# A nanobody against a Kiloniella response regulator

Let's begin with the surface our nanobody covers. On the target, a response regulator from Kiloniella (possibly just one domain of it), this patch takes in the edge of a sheet, a neighbouring helix and the adjoining loops.

The target sequence is: MADILLAEDDDNLRYYLCRALERAGHNVISASNGQEAEETLSFHRFDLVLTDVVMPEKGGLELARIARYHQPEIKIMFITGFSGILMEEKDPSFKSDIVLSKPFHLRDLIDEVNKVVL

The starting nanobody is: EVQLVESGGGLVQPGGSLRLSCAASGRLSNVLFMGWFRQAPGKGRELVASIRVSRDKKYYPDSVEGRFTISRDNAKRMVYLQMNSLRAEDTAVYYCAASLRLPSGRIKSYWGQGTQVTVSS

We number each chain sequentially, with no antibody scheme. The target's strands present Asp3, Asn27 and Ile29 through Ala31, the helix presents Glu36, Glu39, Thr40 and Phe43, and His44 and Arg45 follow in a loop.

Every structure and every effect on binding here comes from computation, not experiment. Each step mutates the current lead, the best design so far, and is compared with it.

## Step 1: Ile107Leu

After Ile107Leu, predicted binding deteriorates. In the binder's CDR3, Ile107 rests against target Glu36 and hydrogen-bonds to it through the backbone. Leucine only moves a branch point, yet the model can no longer place the binder reliably. The contacts don't explain why, and we keep the starting design.

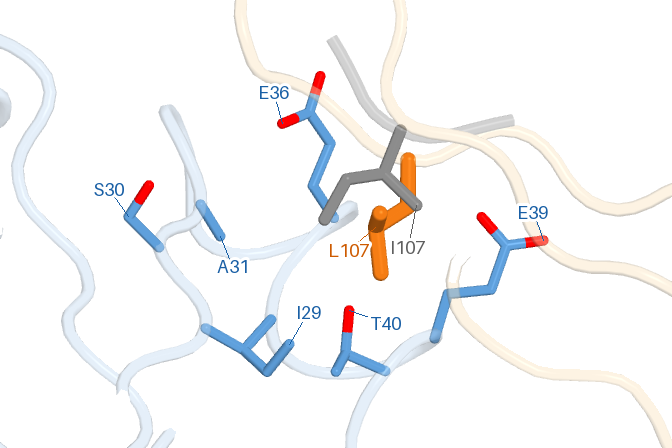
Ile107Leu, overlaid on the earlier pose near target Ala31 and Glu36, with the old side chain gray, the new one orange and target residues blue. Throughout, dashed lines are the polar contacts of just the one model drawn; only those that persist from model to model count as bonds in the text.

## Step 2: Arg106Trp and Ser109His

The Arg106Trp, Ser109His variant is predicted to bind more weakly than the current lead. Both original CDR3 residues only graze the target helix, Arg106 at Glu36 and Ser109 at Glu39 and Phe43. With rings in their place, the docking becomes uncertain. Added bulk or lost positive charge might be responsible.

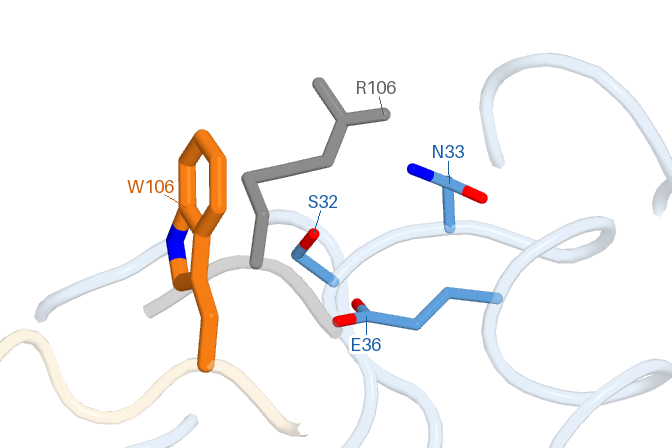
Arg106Trp beside target Ser32, Asn33 and Glu36.

## Step 3: Ala98Pro and Ser109Gly

Once Ala98Pro and Ser109Gly are introduced, the nanobody is expected to bind less tightly. Ala98, like Ser109, only brushes target Phe43, and the variant has no dependable placement. Proline restricts a backbone and glycine loosens it, so either might disturb the shape of CDR3.

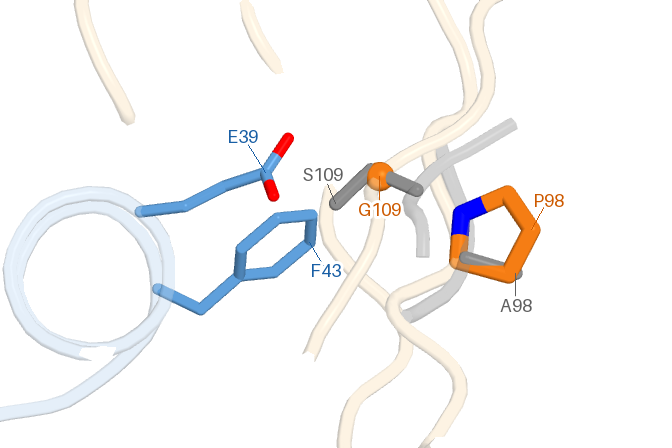
Ala98Pro and Ser109Gly, overlaid on the earlier pose near target Glu39 and Phe43.

## Step 4: Ser50Glu and Arg52Lys

With Ser50Glu and Arg52Lys, computed affinity comes out behind the current lead. In CDR2, Ser50 hydrogen-bonds to the backbone of target Phe43, while Arg52 bonds to the backbone of target Val28 and leans on Ile29. No clear arrangement replaces these contacts. Glutamate may be too long and charged for the serine's spot, though we can't separate its effect from the lysine's.

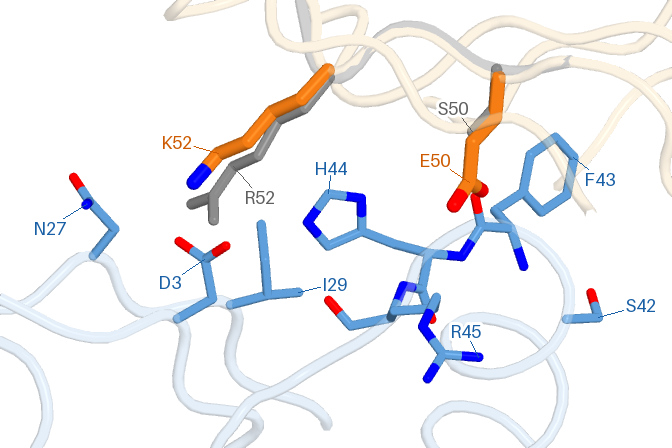
Ser50Glu and Arg52Lys, overlaid on the earlier pose near target Ile29, Phe43 and His44.

## Step 5: Phe33Val and Arg55Gln

Next comes the binder carrying Phe33Val and Arg55Gln, which underperforms the current lead in predicted binding. Phe33, in CDR1, lies against target Ile29, Thr40, Phe43 and His44. Arg55, in CDR2, forms a salt bridge with target Asp3 and touches Asn27. We shrink one side chain and neutralize the other, and either could explain why the model loses track of the complex.

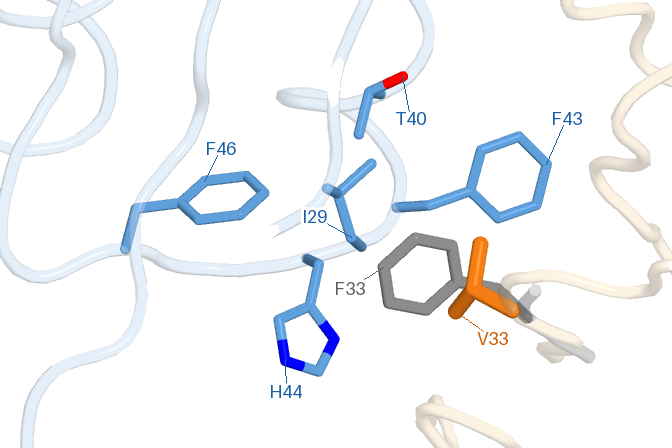
Phe33Val among target Ile29, Thr40, Phe43 and His44.

## Step 6: Tyr59Arg and Ser109Gly

On this prediction, Tyr59Arg with Ser109Gly would make binding weaker. The ring of Tyr59, in CDR2, lies against target Arg45, so the mutation may bring like charges together. But the variant's placement is doubtful, and Ser109Gly has already appeared in another losing pair.

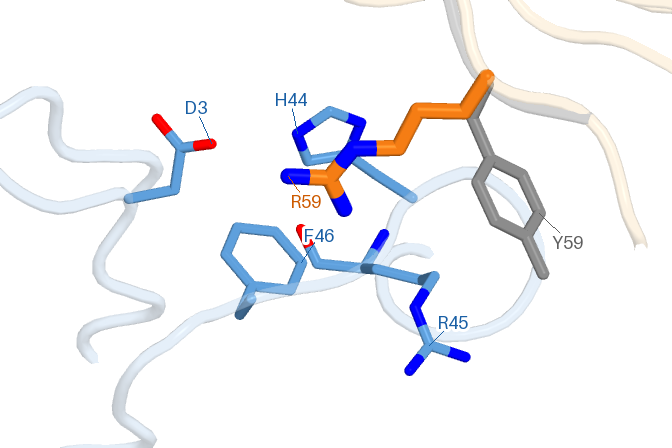
Tyr59Arg, overlaid on the earlier pose near target His44 and Arg45.

## Step 7: Phe33Ile and Ala98Ile

After Phe33Ile and Ala98Ile, modelled binding deteriorates. We trade the ring beside target Ile29 and Phe43 for a branched chain, and enlarge an alanine that hardly reaches the target. No reliable complex emerges. Both substitutions at position 98 have come in losing pairs, which hints that room there is limited.

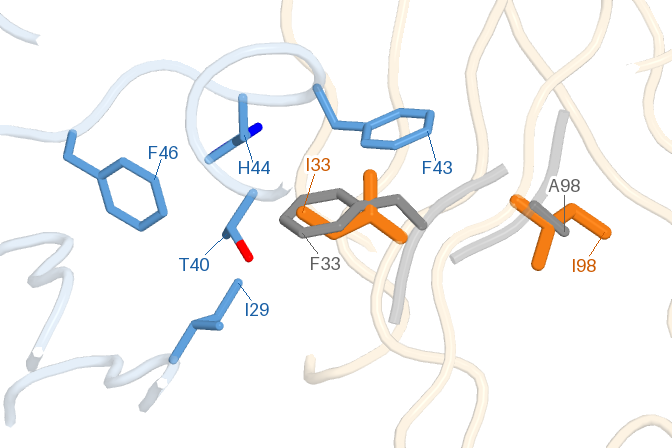
Phe33Ile and Ala98Ile near target Ile29, Thr40 and Phe43.

## Step 8: Phe33Leu and Arg106Gln

The Phe33Leu, Arg106Gln variant is a weaker predicted binder than the current lead. Leucine keeps position 33 hydrophobic, while glutamine removes a charge near target Glu36. The docking is too uncertain to tell us which matters, and the starting design remains our lead.

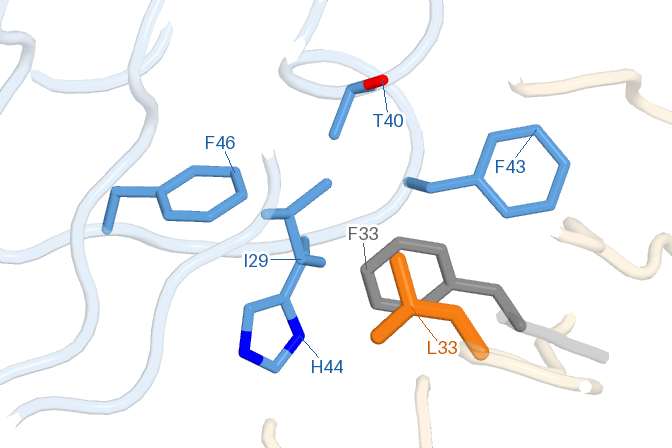
Phe33Leu among target Ile29, Thr40, Phe43 and His44.

## Step 9: Arg52Leu

Once Arg52Leu is introduced, the nanobody becomes a far tighter binder in the model. Leucine gives up the hydrogen bond to target Val28, but keeps touching Ile29 and now meets His44. A compact hydrophobic side chain probably suits this spot better than a long, charged one.

Other binder residues gain too: Arg55 reaches target Met1, Arg101 adds a hydrogen bond to target Ser30, and Arg106 makes one to target Ser32. This becomes the current lead.

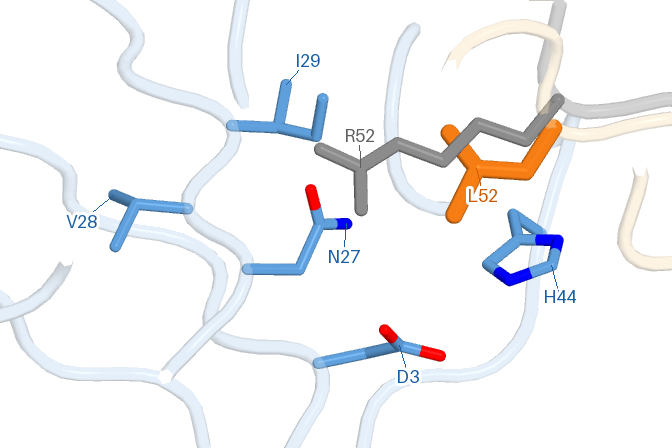
Arg52Leu near target Val28, Ile29 and His44.

## Step 10: Arg55Gly

The predicted affinity of the Arg55Gly variant comes out far behind the current lead. Arg55 pairs with target Asp3 and lies along Met1 and Asn27, whereas glycine makes no lasting contact. The bond from binder Arg106 to target Ser32 also disappears. Because this mutation stands alone, it is good evidence that the arginine matters, probably for both its charge and its reach.

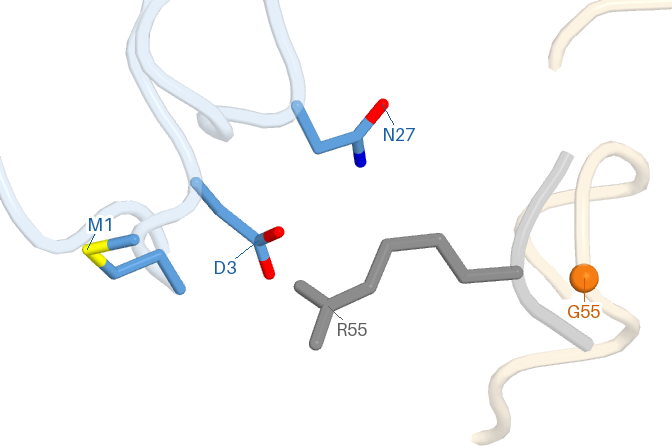
Arg55Gly beside target Met1, Asp3 and Asn27.

## Step 11: Ser50Val and Arg106Met

Now take Ser50Val with Arg106Met, which falls far short of the current lead in computed binding. Valine lacks the hydroxyl that Ser50 can offer the backbone of target Phe43. Methionine cannot reproduce Arg106's hydrogen bond to target Ser32 or its salt bridge with Glu36. Either loss might be why the binder finds no settled position.

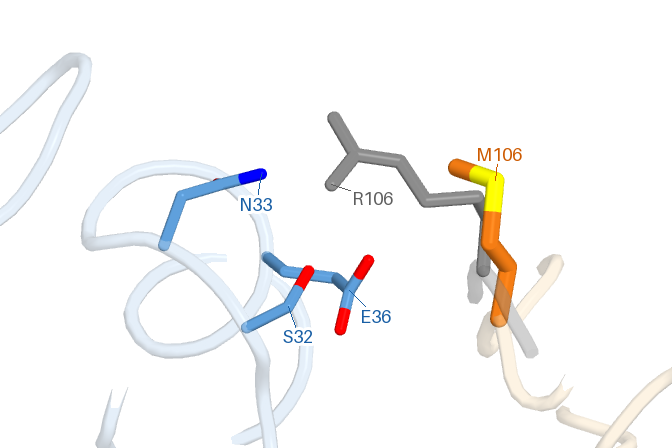
Arg106Met beside target Ser32, Asn33 and Glu36.

## Step 12: Ser50Pro and Leu52Ile

On this prediction, Ser50Pro with Leu52Ile would make binding much weaker. Proline removes the same hydroxyl and may distort the binder's strand, while isoleucine changes the shape presented to target Ile29 and His44. The model offers no trustworthy complex, so we can't divide the blame.

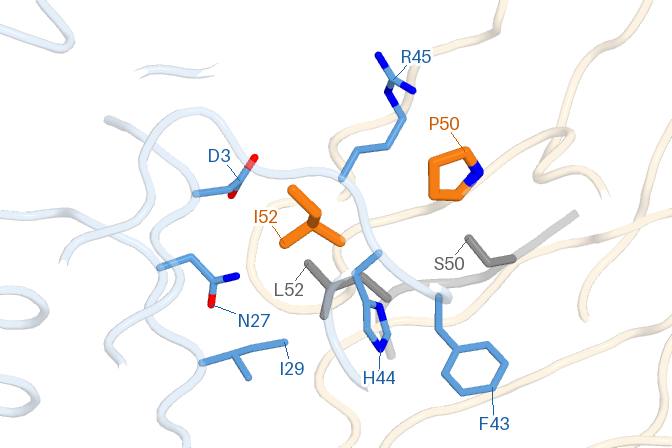
Ser50Pro and Leu52Ile near target Ile29, Phe43 and His44.

## Step 13: Leu52Asn and Ser99Gly

After Leu52Asn and Ser99Gly, predicted binding deteriorates sharply. Asparagine is close to leucine in size, but puts a polar amide against target Ile29. Glycine removes the CDR3 side chain with which Ser99 touches target Phe43. Either could loosen the fit, and the docking is again unresolved.

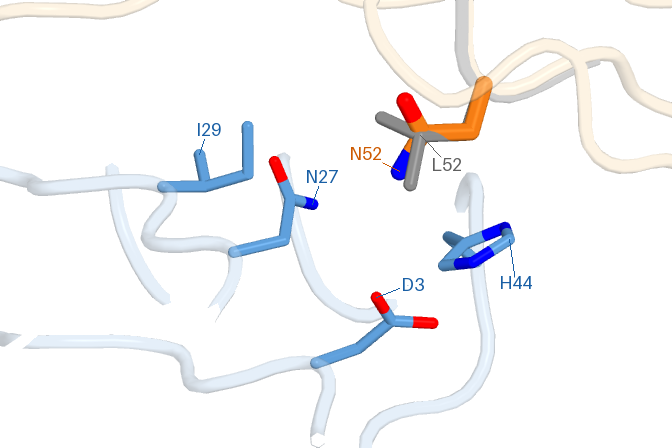
Leu52Asn, overlaid on the earlier pose near target Ile29 and His44.

## Step 14: Arg101Leu and Ser109Arg

The Arg101Leu, Ser109Arg variant is expected to bind more weakly than the current lead. In CDR3, Arg101 hydrogen-bonds to target Ser30, including its backbone, while leucine finds no stable contact. Arg109 keeps serine's contact with target Phe43, and adds a salt bridge to Glu39 and a hydrogen bond to Ser42.

But the binder shifts. Its Arg55 gains bonds to target Glu22 and Val28 and leaves Met1, while its Phe33 and Leu52 both lose target His44. The new contacts apparently don't repay the losses, so the Arg52Leu design stays our lead.

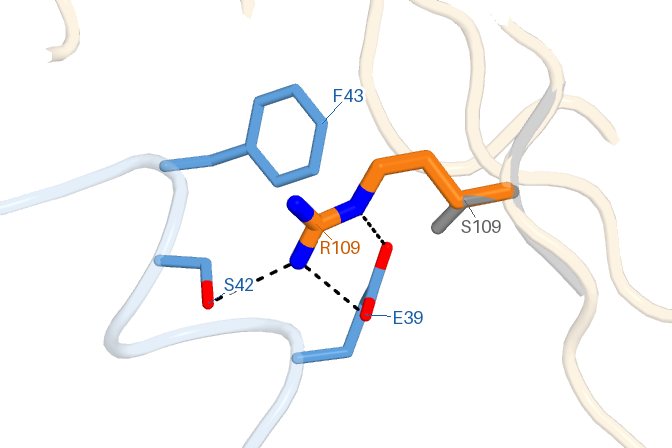
Ser109Arg near target Glu39, Ser42 and Phe43, with the old binder overlaid on the new pose.

## Step 15: Phe33Ile and Tyr59Phe

Once Phe33Ile and Tyr59Phe are introduced, the nanobody becomes a tighter predicted binder. Ile33 keeps target Phe43 and His44, and exchanges Thr40 for Ile29. Phe59 lies against target Arg45 as tyrosine did, so that contact seems to need no hydroxyl. Binder Leu52 also gains target Asp3, and framework Trp111 meets target Phe43.

We carry both mutations forward without crediting either alone. Recall that Phe33Ile lost in step 7, so its partner or its background evidently matters.

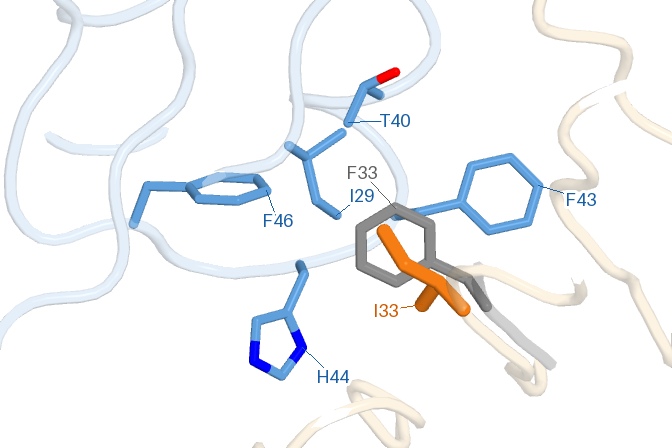
Phe33Ile among target Ile29, Thr40, Phe43 and His44.

## Step 16: Phe59Tyr and Ile107Thr

With Phe59Tyr and Ile107Thr, modelled affinity comes out far behind the current lead, and the binder's position becomes uncertain. Ile107 rests on target Ala31 and Glu36, where threonine would offer a smaller, more polar surface. Since earlier leads accommodated Tyr59 beside target Arg45, suspicion falls on the threonine, although it isn't tested alone.

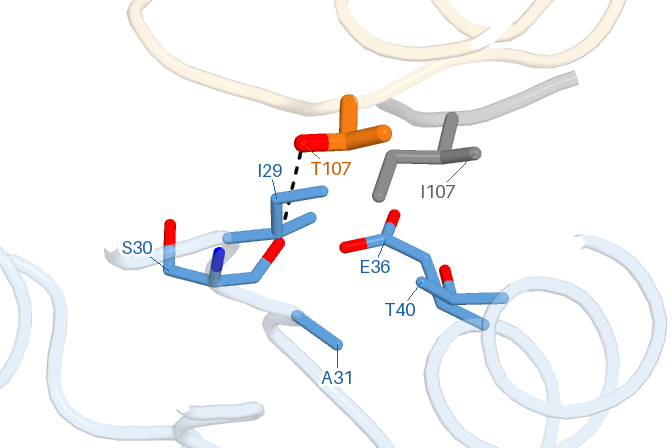
Ile107Thr near target Ala31, Glu36 and Thr40.

## Step 17: Ala97Leu and Arg106His

Consider the binder carrying Ala97Leu and Arg106His, which outperforms the current lead in predicted binding. At the base of CDR3, Leu97 keeps alanine's contact with target Phe43 and offers it more hydrophobic surface. His106 stays against target Glu36, replacing the salt bridge with hydrogen bonds to Glu36 and Ser32.

Binder Ile33 loses target His44, but fuller packing, well-placed polar groups or both seem to outweigh that. This pair joins the current lead.

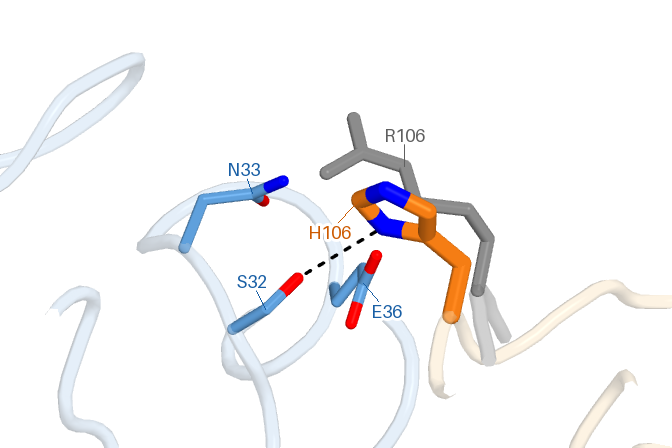
Arg106His beside target Ser32, Asn33 and Glu36.

## Step 18: Ser54Ala and Ile107Leu

On this prediction, Ser54Ala with Ile107Leu would leave binding about the same. In CDR2, alanine gives up serine's hydrogen bond to target Asn27 and scarcely reaches it. Leu107 preserves the contacts with target Ala31 and Glu36, backbone bond included, although binder His106 loses its packing against Glu36.

Ile107Leu lost on its own in step 1, so tolerance for it seems to depend on the rest of the binder. We keep the current lead.

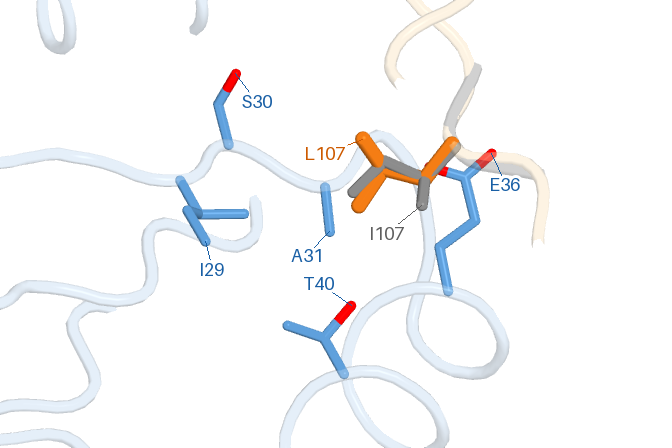
Ile107Leu near target Ala31, Glu36 and Thr40.

## Step 19: Lys57Arg

After Lys57Arg, computed binding deteriorates. In CDR2, arginine retains lysine's salt bridge with target Asp3 and also presses against that residue. Across the interface, however, binder Ile107 loses its backbone hydrogen bond to target Glu36. The larger group may nudge the binder out of alignment, and we keep lysine.

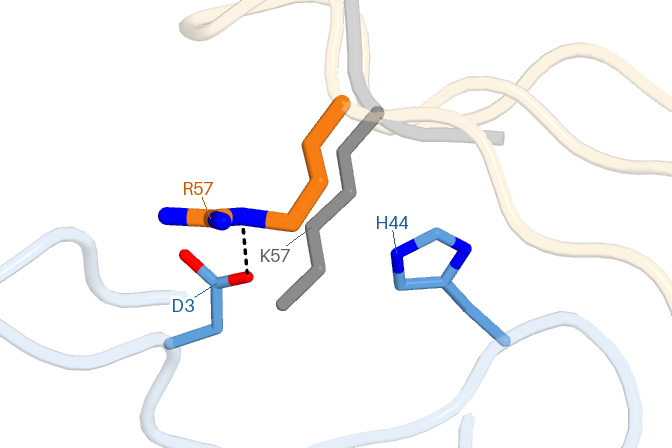
Lys57Arg beside target Asp3 and His44.

## The resulting design

The best design is the one from step 17, carrying Phe33Ile, Arg52Leu, Tyr59Phe, Ala97Leu and Arg106His. It is predicted to bind far better than the start, with a confidently modelled interface.

Its sequence is: EVQLVESGGGLVQPGGSLRLSCAASGRLSNVLIMGWFRQAPGKGRELVASILVSRDKKFYPDSVEGRFTISRDNAKRMVYLQMNSLRAEDTAVYYCLASLRLPSGHIKSYWGQGTQVTVSS

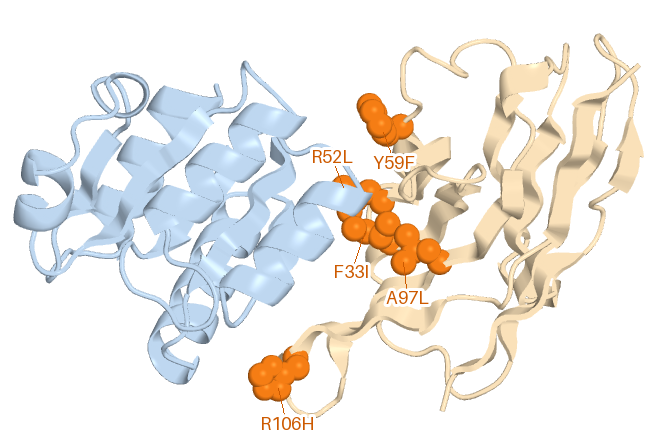
The final complex, with the target pale blue, the binder pale orange and side chains that differ from the start as orange spheres.

## What this target wants

The predictions favor a largely hydrophobic centre. Target Phe43 is surrounded by binder Ile33, Phe37, Leu97, Ser99, Ser109 and Trp111. Target Ile29 meets binder Leu32, Ile33 and Leu52, and leucine in place of arginine at 52 is the clearest single gain.

Around that centre, they favor specific partners. Target Asp3 takes positive side chains, arginine at binder position 55 and lysine at 57, while target Arg45 takes an aromatic ring at 59. Hydrogen bonds run from binder Ser50 to target Phe43's backbone and His44, from binder Arg101 to target Ser30, and from binder His106 to target Ser32 and Glu36. Position 107 suits a branched hydrophobic residue, most dependably isoleucine, with its backbone bonded to target Glu36.

The predictions argue against stripping the side chain from binder position 55 or swapping Lys57 for arginine. More tentatively, because these mutations come in pairs, they discourage replacing Ser50, Ala98 or Arg101, putting polar residues at 52 or 107, and introducing glycine into CDR3. Above all, they favor a good fit across the whole patch over an extra local contact gained while others slip.